# Tuning a minibinder against a Bacteroidota immunity protein

The target is an immunity protein from a Bacteroidota contact-dependent growth inhibition system, or possibly one domain of it.

Target sequence: MRLEPNWKFKNLDNLEKTNWAEPPFGSKLVQTIHKLRKVPLNEFEVEDMRIMIGQNISLKFLIPLAIEQLQIDLFVDGDLFEGDLLQAVLEVDDSFWMD

Starting binder, 87 residues: EELSEEKKEQLIQLFFLVFRFFLTQMRRRGEITEEEEEKMLDEIEEKFKEKGPESYREIAEEYLKDEENKKLYYSIMDYIVDMVIEN

In silico complex, binder last:
Amino acid sequence: MRLEPNWKFKNLDNLEKTNWAEPPFGSKLVQTIHKLRKVPLNEFEVEDMRIMIGQNISLKFLIPLAIEQLQIDLFVDGDLFEGDLLQAVLEVDDSFWMD
Amino acid sequence: EELSEEKKEQLIQLFFLVFRFFLTQMRRRGEITEEEEEKMLDEIEEKFKEKGPESYREIAEEYLKDEENKKLYYSIMDYIVDMVIEN
Repeated sequence: MRLEPNWKFKNLDNLEKTNWAEPPFGSKLVQTIHKLRKVPLNEFEVEDMRIMIGQNISLKFLIPLAIEQLQIDLFVDGDLFEGDLLQAVLEVDDSFWMD
Repeated sequence: EELSEEKKEQLIQLFFLVFRFFLTQMRRRGEITEEEEEKMLDEIEEKFKEKGPESYREIAEEYLKDEENKKLYYSIMDYIVDMVIEN
């Protein structure tokens, strides 16, 4: 009964109560990360998940989201290669799994 | 067992790829050779075909000797199984 889907209608800044007030100057990656903080989770594409998970950002929300996608297509790819989402999930900090 | 055949096949593929990831890390750390890695992967794939996805614990005990690797493997698998079987 944790199927209330309202968490996916919210963005990461809302869910995490973060205060990333600084403007996103920098690389395309930095700009993408800041933009994605404002995107509702149900609008994330596979590449969006891969990018954020690869930076170990918001894993509490993004790992469950990614696993749902992997159940649909285990070898789903973002922009890099077949299965790159799965690899990003497995490469997150060990501490996430050991909690 | 209440899982559909499609979900069982997806679990086998996922479990196999997680083992592959772990064996590759063991090779990078020098714990097994490249030849041993390939042989182990072939054996693991065959065991999944014979015994199904439930065999992942037996396989982990056989192939993952280091206690910290096993703990991490089980933590990942428990998380994934809970997510996949979530009501």

The site is largely helical and hydrophobic. Target Ile63, Pro64, Ile67, Leu86, Leu90, Phe96, Trp97 and Met98 lie alongside polar Gln71, Gln87, Glu91 and Asp94, while loops supply Met1, Leu74 and Phe75. The binder faces it with helices 1 and 4.

Every structure and outcome here is computed, and none is measured in a lab. Each mutant is compared with the parent sequence, meaning the best design so far. All changes are in the binder.

## Mutant 1

The changes are Phe21→Lys, Ser75→Gly and Val84→Ile. Originally, Phe21 rests against target Leu90 and Glu91, Ser75 against target Trp97, and Val84 against target Gln71.

The calculation strongly disfavors this mutant and finds no reliable binding arrangement, so the parent stays. Losing a ring or loosening helix 4 with glycine could each be responsible.

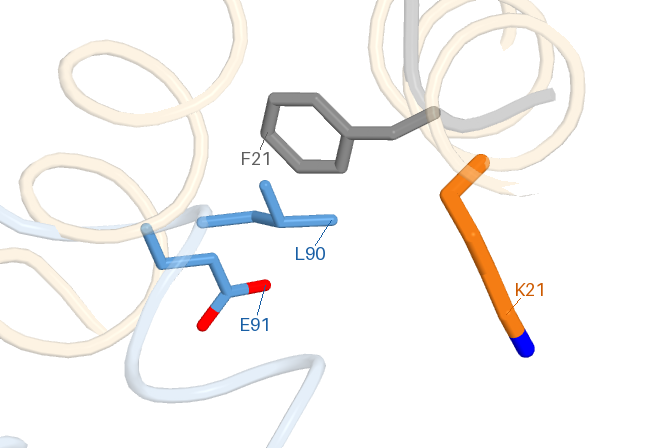
Phe21→Lys laid onto the parent's pose near target Leu90 and Glu91, with the old side chain gray, the new one orange and target residues blue. Throughout, dashed lines are the polar contacts of just the one model drawn; some don't hold up in repeat predictions, and the text doesn't count them.

## Mutant 2

This mutant combines Phe21→Tyr, Glu68→Tyr and Ile76→Met. Phe21 meets target Leu90 and Glu91, Glu68 has no regular partner, and Ile76 touches target Trp97.

Predicted affinity increases greatly, making this the parent sequence. Tyr21 and Met76 keep their predecessors' partners, Tyr68 lies against target Asp94 and hydrogen-bonds to it, and binder Ser75 now also reaches target Met98. Tyrosine plausibly suits an aspartate better than a like-charged glutamate does, though the three changes share the credit.

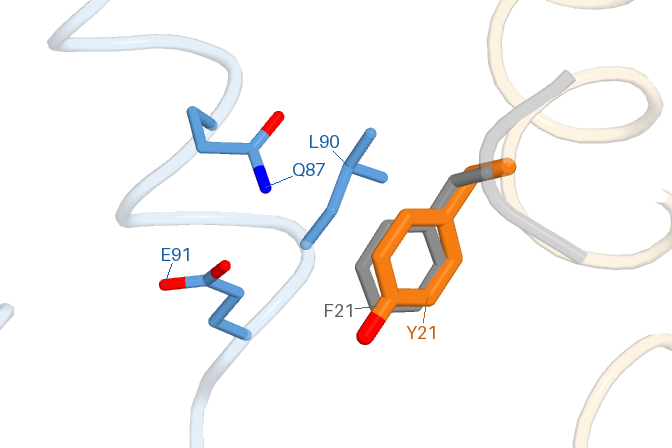
Phe21→Tyr beside target Gln87, Leu90 and Glu91.

## Mutant 3

Next come Tyr21→His, Tyr79→Phe and Val84→Leu. Tyr21 contacts target Leu90 and Glu91, Tyr79 sits among target Ile63, Ile67, Phe96 and Trp97, and Val84 touches target Gln71.

Predicted affinity is essentially unchanged, and the parent is kept. His21 loses Glu91 but stays against Leu90, hydrogen-bonding to its backbone. Phe79 adds target Met1 and Pro64, and Leu84 retains Gln71. Keeping rings at 21 and 79 may explain the tolerance.

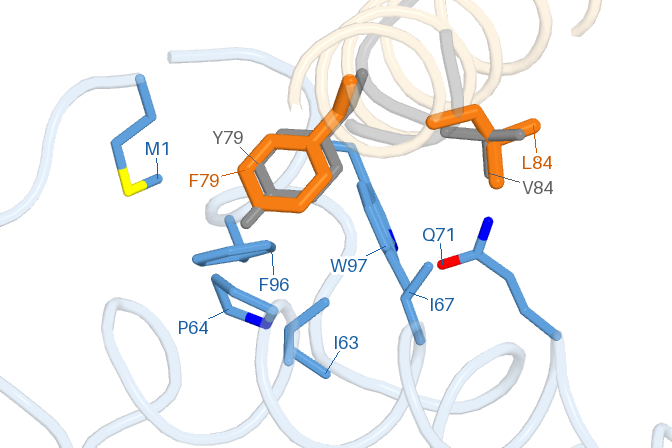
Tyr79→Phe and Val84→Leu with target residues including Ile63, Ile67, Gln71, Phe96 and Trp97.

## Mutant 4

Here we have Leu17→Ile, Tyr21→Asp and Asn87→Lys. Leu17 touches target Leu74, Phe75 and Leu86, Tyr21 covers target Leu90 and Glu91, and Asn87 grazes target Arg2.

These changes are expected to reduce affinity and are dropped. Ile17 loses Leu74, neither Asp21 nor Lys87 holds a contact, and binder Ser75 loses target Met98. Aspartate is a likely contributor, being short and negatively charged where the target offers a leucine and a glutamate.

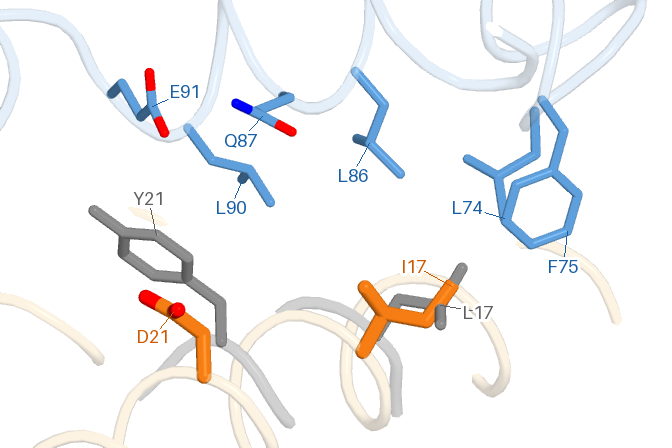
Leu17→Ile and Tyr21→Asp with target residues including Leu74, Phe75, Leu86, Leu90 and Glu91.

## Mutant 5

The only change is Lys71→Ala, at a helix 4 residue that brushes target Met98.

Predicted affinity decreases, so lysine stays. Alanine brushes Met98 too, which leaves the result unexplained by contacts. Lysine's charge might complement this acidic target from a distance.

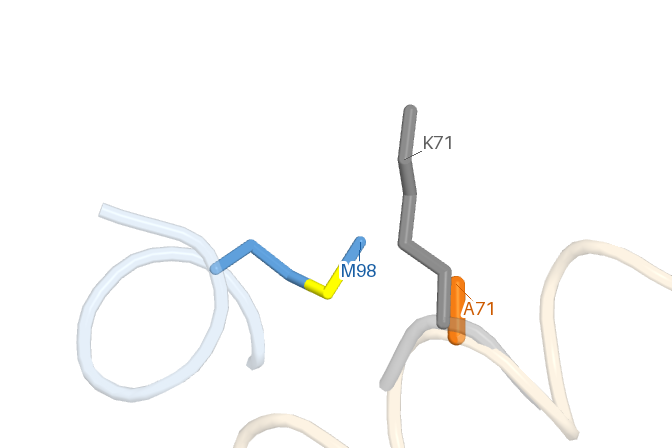
Lys71→Ala near target Met98.

## Mutant 6

Glu67→Pro alters a helix 4 residue with no lasting target contact.

The calculation favors it, and it becomes the parent sequence. Proline makes no lasting contact either. It can suit a helix's first turn, so it may steady the start of helix 4, though removing a negative charge could also help.

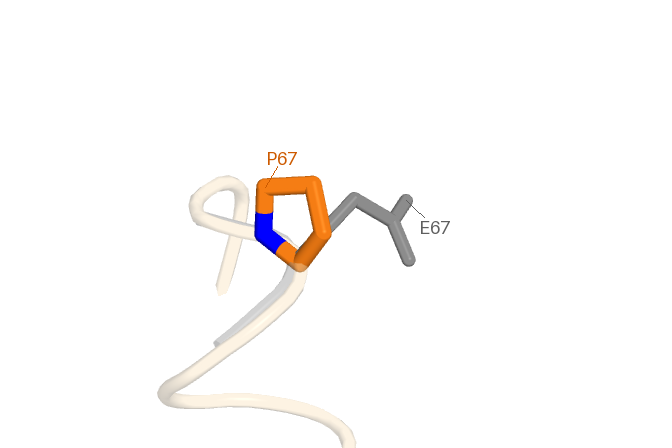
Glu67→Pro, with no target residue close enough to draw.

## Mutant 7

This one carries Tyr21→Phe, Leu72→Asn and Met83→Leu. In the parent, Tyr21 meets target Leu90 and Glu91, Leu72 nestles against target Asp94, Trp97 and Met98, and Met83 touches target Pro64 and Ile67.

Predicted affinity falls sharply, and the mutant is discarded. No trustworthy complex emerges to inspect. Since the starting binder docks with Phe21, suspicion falls more on the other changes, especially polar asparagine replacing a leucine beside tryptophan and methionine.

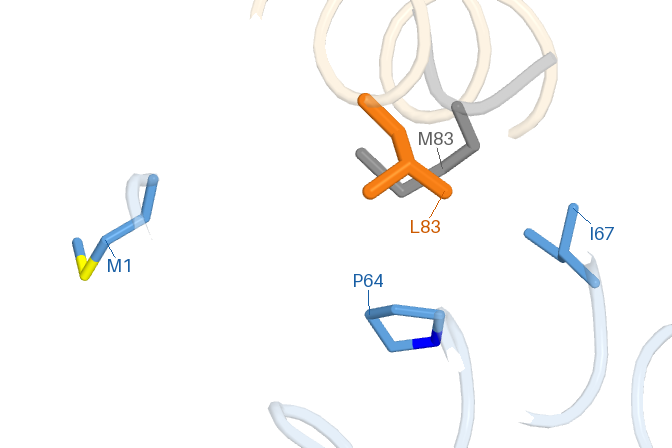
Met83→Leu near target Met1, Pro64 and Ile67.

## Mutant 8

The changes are Gln10→Ile, Asp66→Arg and Asp82→Glu. Gln10 hydrogen-bonds to the backbone of target Gln71, while neither aspartate engages the target consistently.

The calculation shows no real preference, so the parent stands. Ile10 leans against Gln71 without the hydrogen bond, Glu82 gains one to the backbone of target Met1, and Arg66 remains unengaged. These peripheral effects may be small or may cancel.

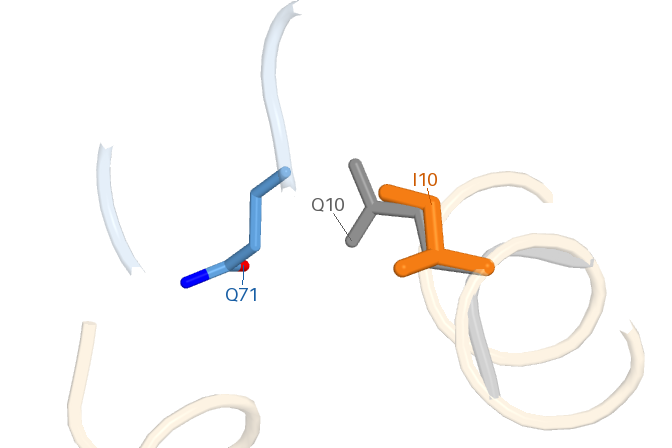
Gln10→Ile beside target Gln71.

## Mutant 9

Tyr21→Met alone replaces the ring lying against target Leu90 and Glu91.

A large decrease in predicted affinity follows, and tyrosine stays. Met21 touches target Leu90 and Trp97, and the whole binder shifts. Binder Leu14 trades target Leu74 for Gln71, binder Leu17 trades target Phe75 and Leu86 for Leu70, and binder Tyr79 gains target Pro64. Hydrophobicity alone seems insufficient at 21, where a flat ring probably helps seat helix 1.

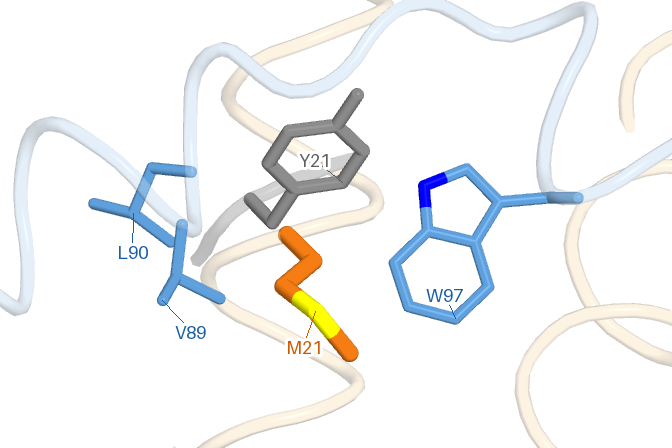
Tyr21→Met near target Val89, Leu90 and Trp97, with the old binder laid onto the new pose.

## Mutant 10

Leu17→Glu, Glu62→Lys and Met83→Gln arrive together. Leu17 contacts target Leu74, Phe75 and Leu86, Glu62 in helix 3 has no regular partner, and Met83 meets target Pro64 and Ile67.

This set is expected to enhance affinity and becomes the parent sequence. Glu17 keeps Phe75 and Leu86, Gln83 keeps Pro64 and Ile67, and Lys62 stays off the interface. The contacts offer no clear reason for the gain. Perhaps 17 and 83 are exposed enough for the side-chain stems to pack while their polar tips reach water.

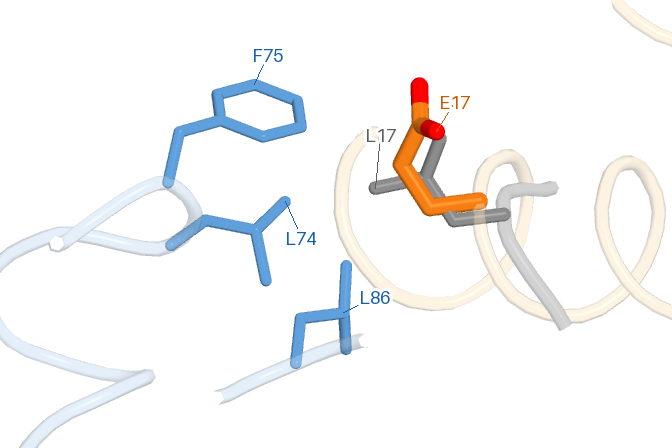
Leu17→Glu near target Leu74, Phe75 and Leu86.

## Mutant 11

Leu72→Tyr enlarges the side chain that meets target Asp94, Trp97 and Met98.

The change is disfavored by the calculation, so leucine remains. Tyrosine touches the same residues, suggesting a problem of fit: this spot may prefer a compact nonpolar group to a broad ring.

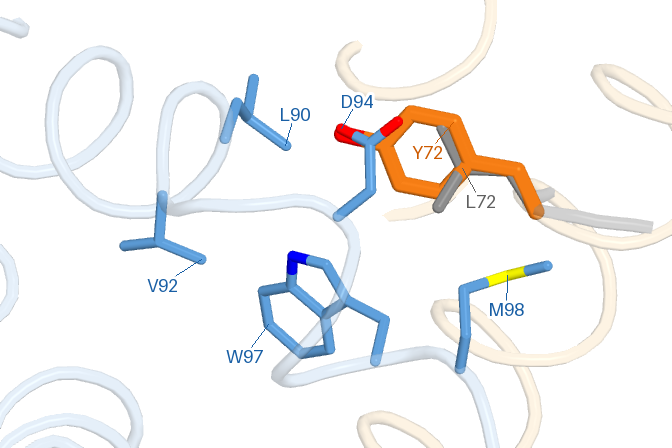
Leu72→Tyr among target Leu90, Val92, Asp94, Trp97 and Met98.

## Mutant 12

This mutant has Glu1→Met, Glu54→Asp and Ser75→Asn. Of the original residues, only Ser75 engages the target, at Trp97 and Met98.

Predicted affinity decreases, leaving the parent in place. Asn75 touches Trp97 and hydrogen-bonds to its backbone but loses Met98, while positions 1 and 54 stay unengaged. Binder Gln10 gains a hydrogen bond to target Gln71's backbone, and binder Leu14 loses target Leu74. Asparagine may crowd a close approach, and the new bonds apparently do not compensate.

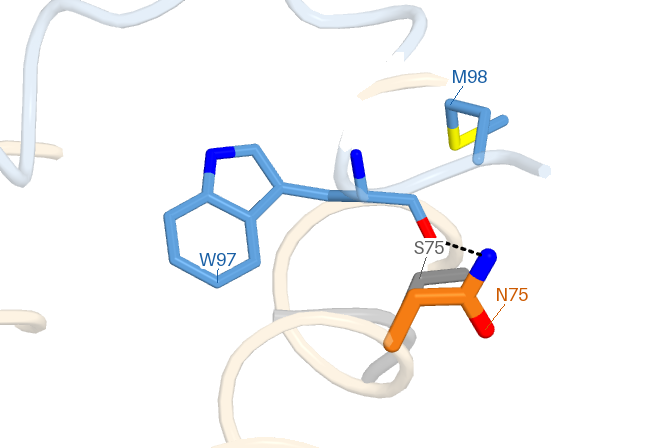
Ser75→Asn beside target Trp97 and Met98.

## Mutant 13

The changes are Leu72→Lys, Tyr79→Glu and Val84→Ile. Leu72 meets target Asp94, Trp97 and Met98, Tyr79 meets target Ile63, Ile67, Phe96 and Trp97, and Val84 meets target Gln71.

Together they are expected to reduce affinity greatly, and none is kept. Lys72 retains its neighbors and forms a salt bridge with Asp94, and Ile84 still touches Gln71, but Glu79 keeps only Trp97. Smaller rearrangements include binder Ser75 losing target Met98 and binder Met76 gaining target Leu90. Swapping the ring at 79 for a charge in a hydrophobic patch probably costs more than the salt bridge returns.

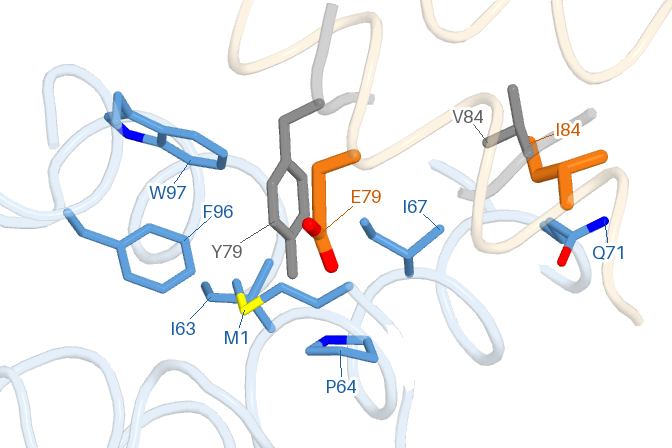
Tyr79→Glu and Val84→Ile with target residues including Ile63, Ile67, Gln71, Phe96 and Trp97.

## Mutant 14

Glu38→Lys reverses a helix 2 charge that lies off the interface.

Predicted affinity holds about level, and the parent is retained. Lysine finds no partner either, so added positive charge does not appear to help everywhere.

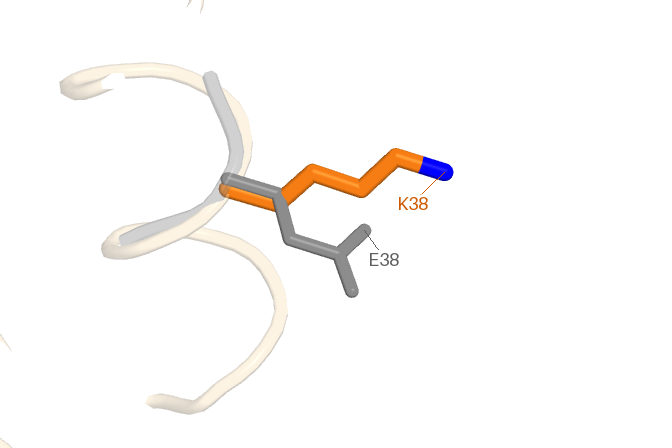
Glu38→Lys, with no target residue within drawing range.

## Mutant 15

Lys47→Leu, Asn69→Asp and Glu86→Leu all replace residues without persistent target contacts.

The calculation is indifferent, so the parent stays. The replacements also remain unengaged. Binder Lys7 and Gln10 gain hydrogen bonds to target Gln71, while binder Val18 loses target Leu90 and binder Gln83 loses target Pro64, perhaps an even trade.

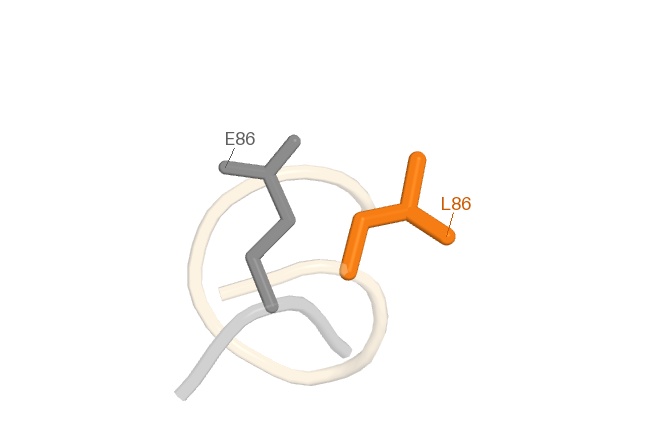
Glu86→Leu, with no target residue near enough to show.

## Mutant 16

Here the changes are Tyr21→Phe, Lys71→Arg and Ile80→Met. Tyr21 contacts target Leu90 and Glu91, Lys71 touches target Met98, and Ile80 skims target Ile67.

Predicted affinity decreases, and the parent is kept. Phe21 adds target Gln87, Arg71 keeps Met98, and Met80 reaches target Trp97. Binder Met76 gains target Leu90, while binder Leu14 loses target Leu74. The missing hydroxyl or the repacking could be responsible, but neither is tested alone.

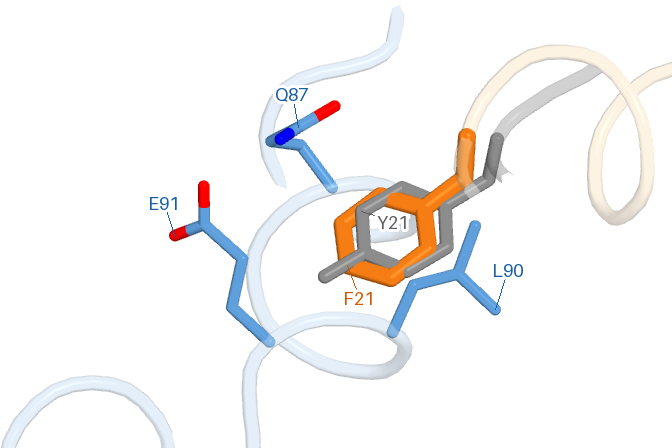
Tyr21→Phe beside target Gln87, Leu90 and Glu91.

## The best design

Mutant 10 is the overall best, with a confidently modelled interface and far higher predicted affinity than the start. It carries Leu17→Glu, Phe21→Tyr, Glu62→Lys, Glu67→Pro, Glu68→Tyr, Ile76→Met and Met83→Gln.

Final sequence: EELSEEKKEQLIQLFFEVFRYFLTQMRRRGEITEEEEEKMLDEIEEKFKEKGPESYREIAEKYLKDPYNKKLYYSMMDYIVDQVIEN

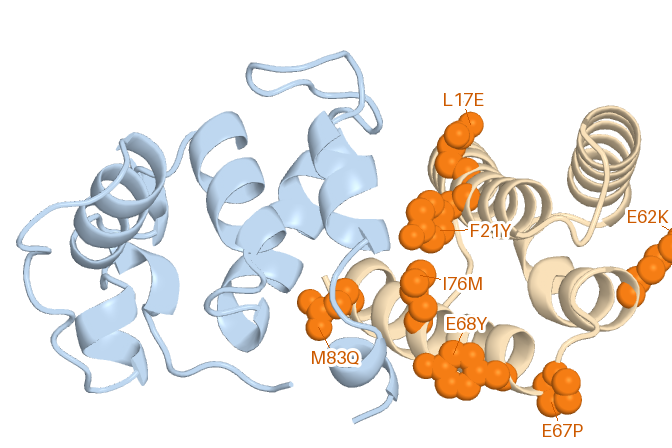
The final complex, with the target pale blue, the binder pale orange and side chains that differ from the start as orange spheres.

## What this target wants

On helix 1, the predictions favor a ring at binder position 21, against target Leu90 and Glu91. Tyrosine is the best-supported choice, and histidine is tolerated in one combination. Binder Leu14 and Val18 add nonpolar contacts with target Leu74 and Leu90.

On helix 4, they favor surrounding target Trp97 and Met98 with compact Leu72, small Ser75, flexible Met76 and long Lys71. Position 79 appears to need an aromatic ring against target Ile63, Ile67, Phe96 and Trp97. Pro67 helps without touching the target. Tyr68, which hydrogen-bonds to target Asp94, and polar Glu17 and Gln83 belong to favored combinations, so their individual value is uncertain.

The clearest things to avoid, by these calculations, are methionine at 21, alanine at 71 and tyrosine at 72. Combined changes also argue against charges at 21 or 79, polar residues at 72, and glycine or asparagine at 75. An extra hydrogen bond or salt bridge is not expected to make up for lost hydrophobic fit.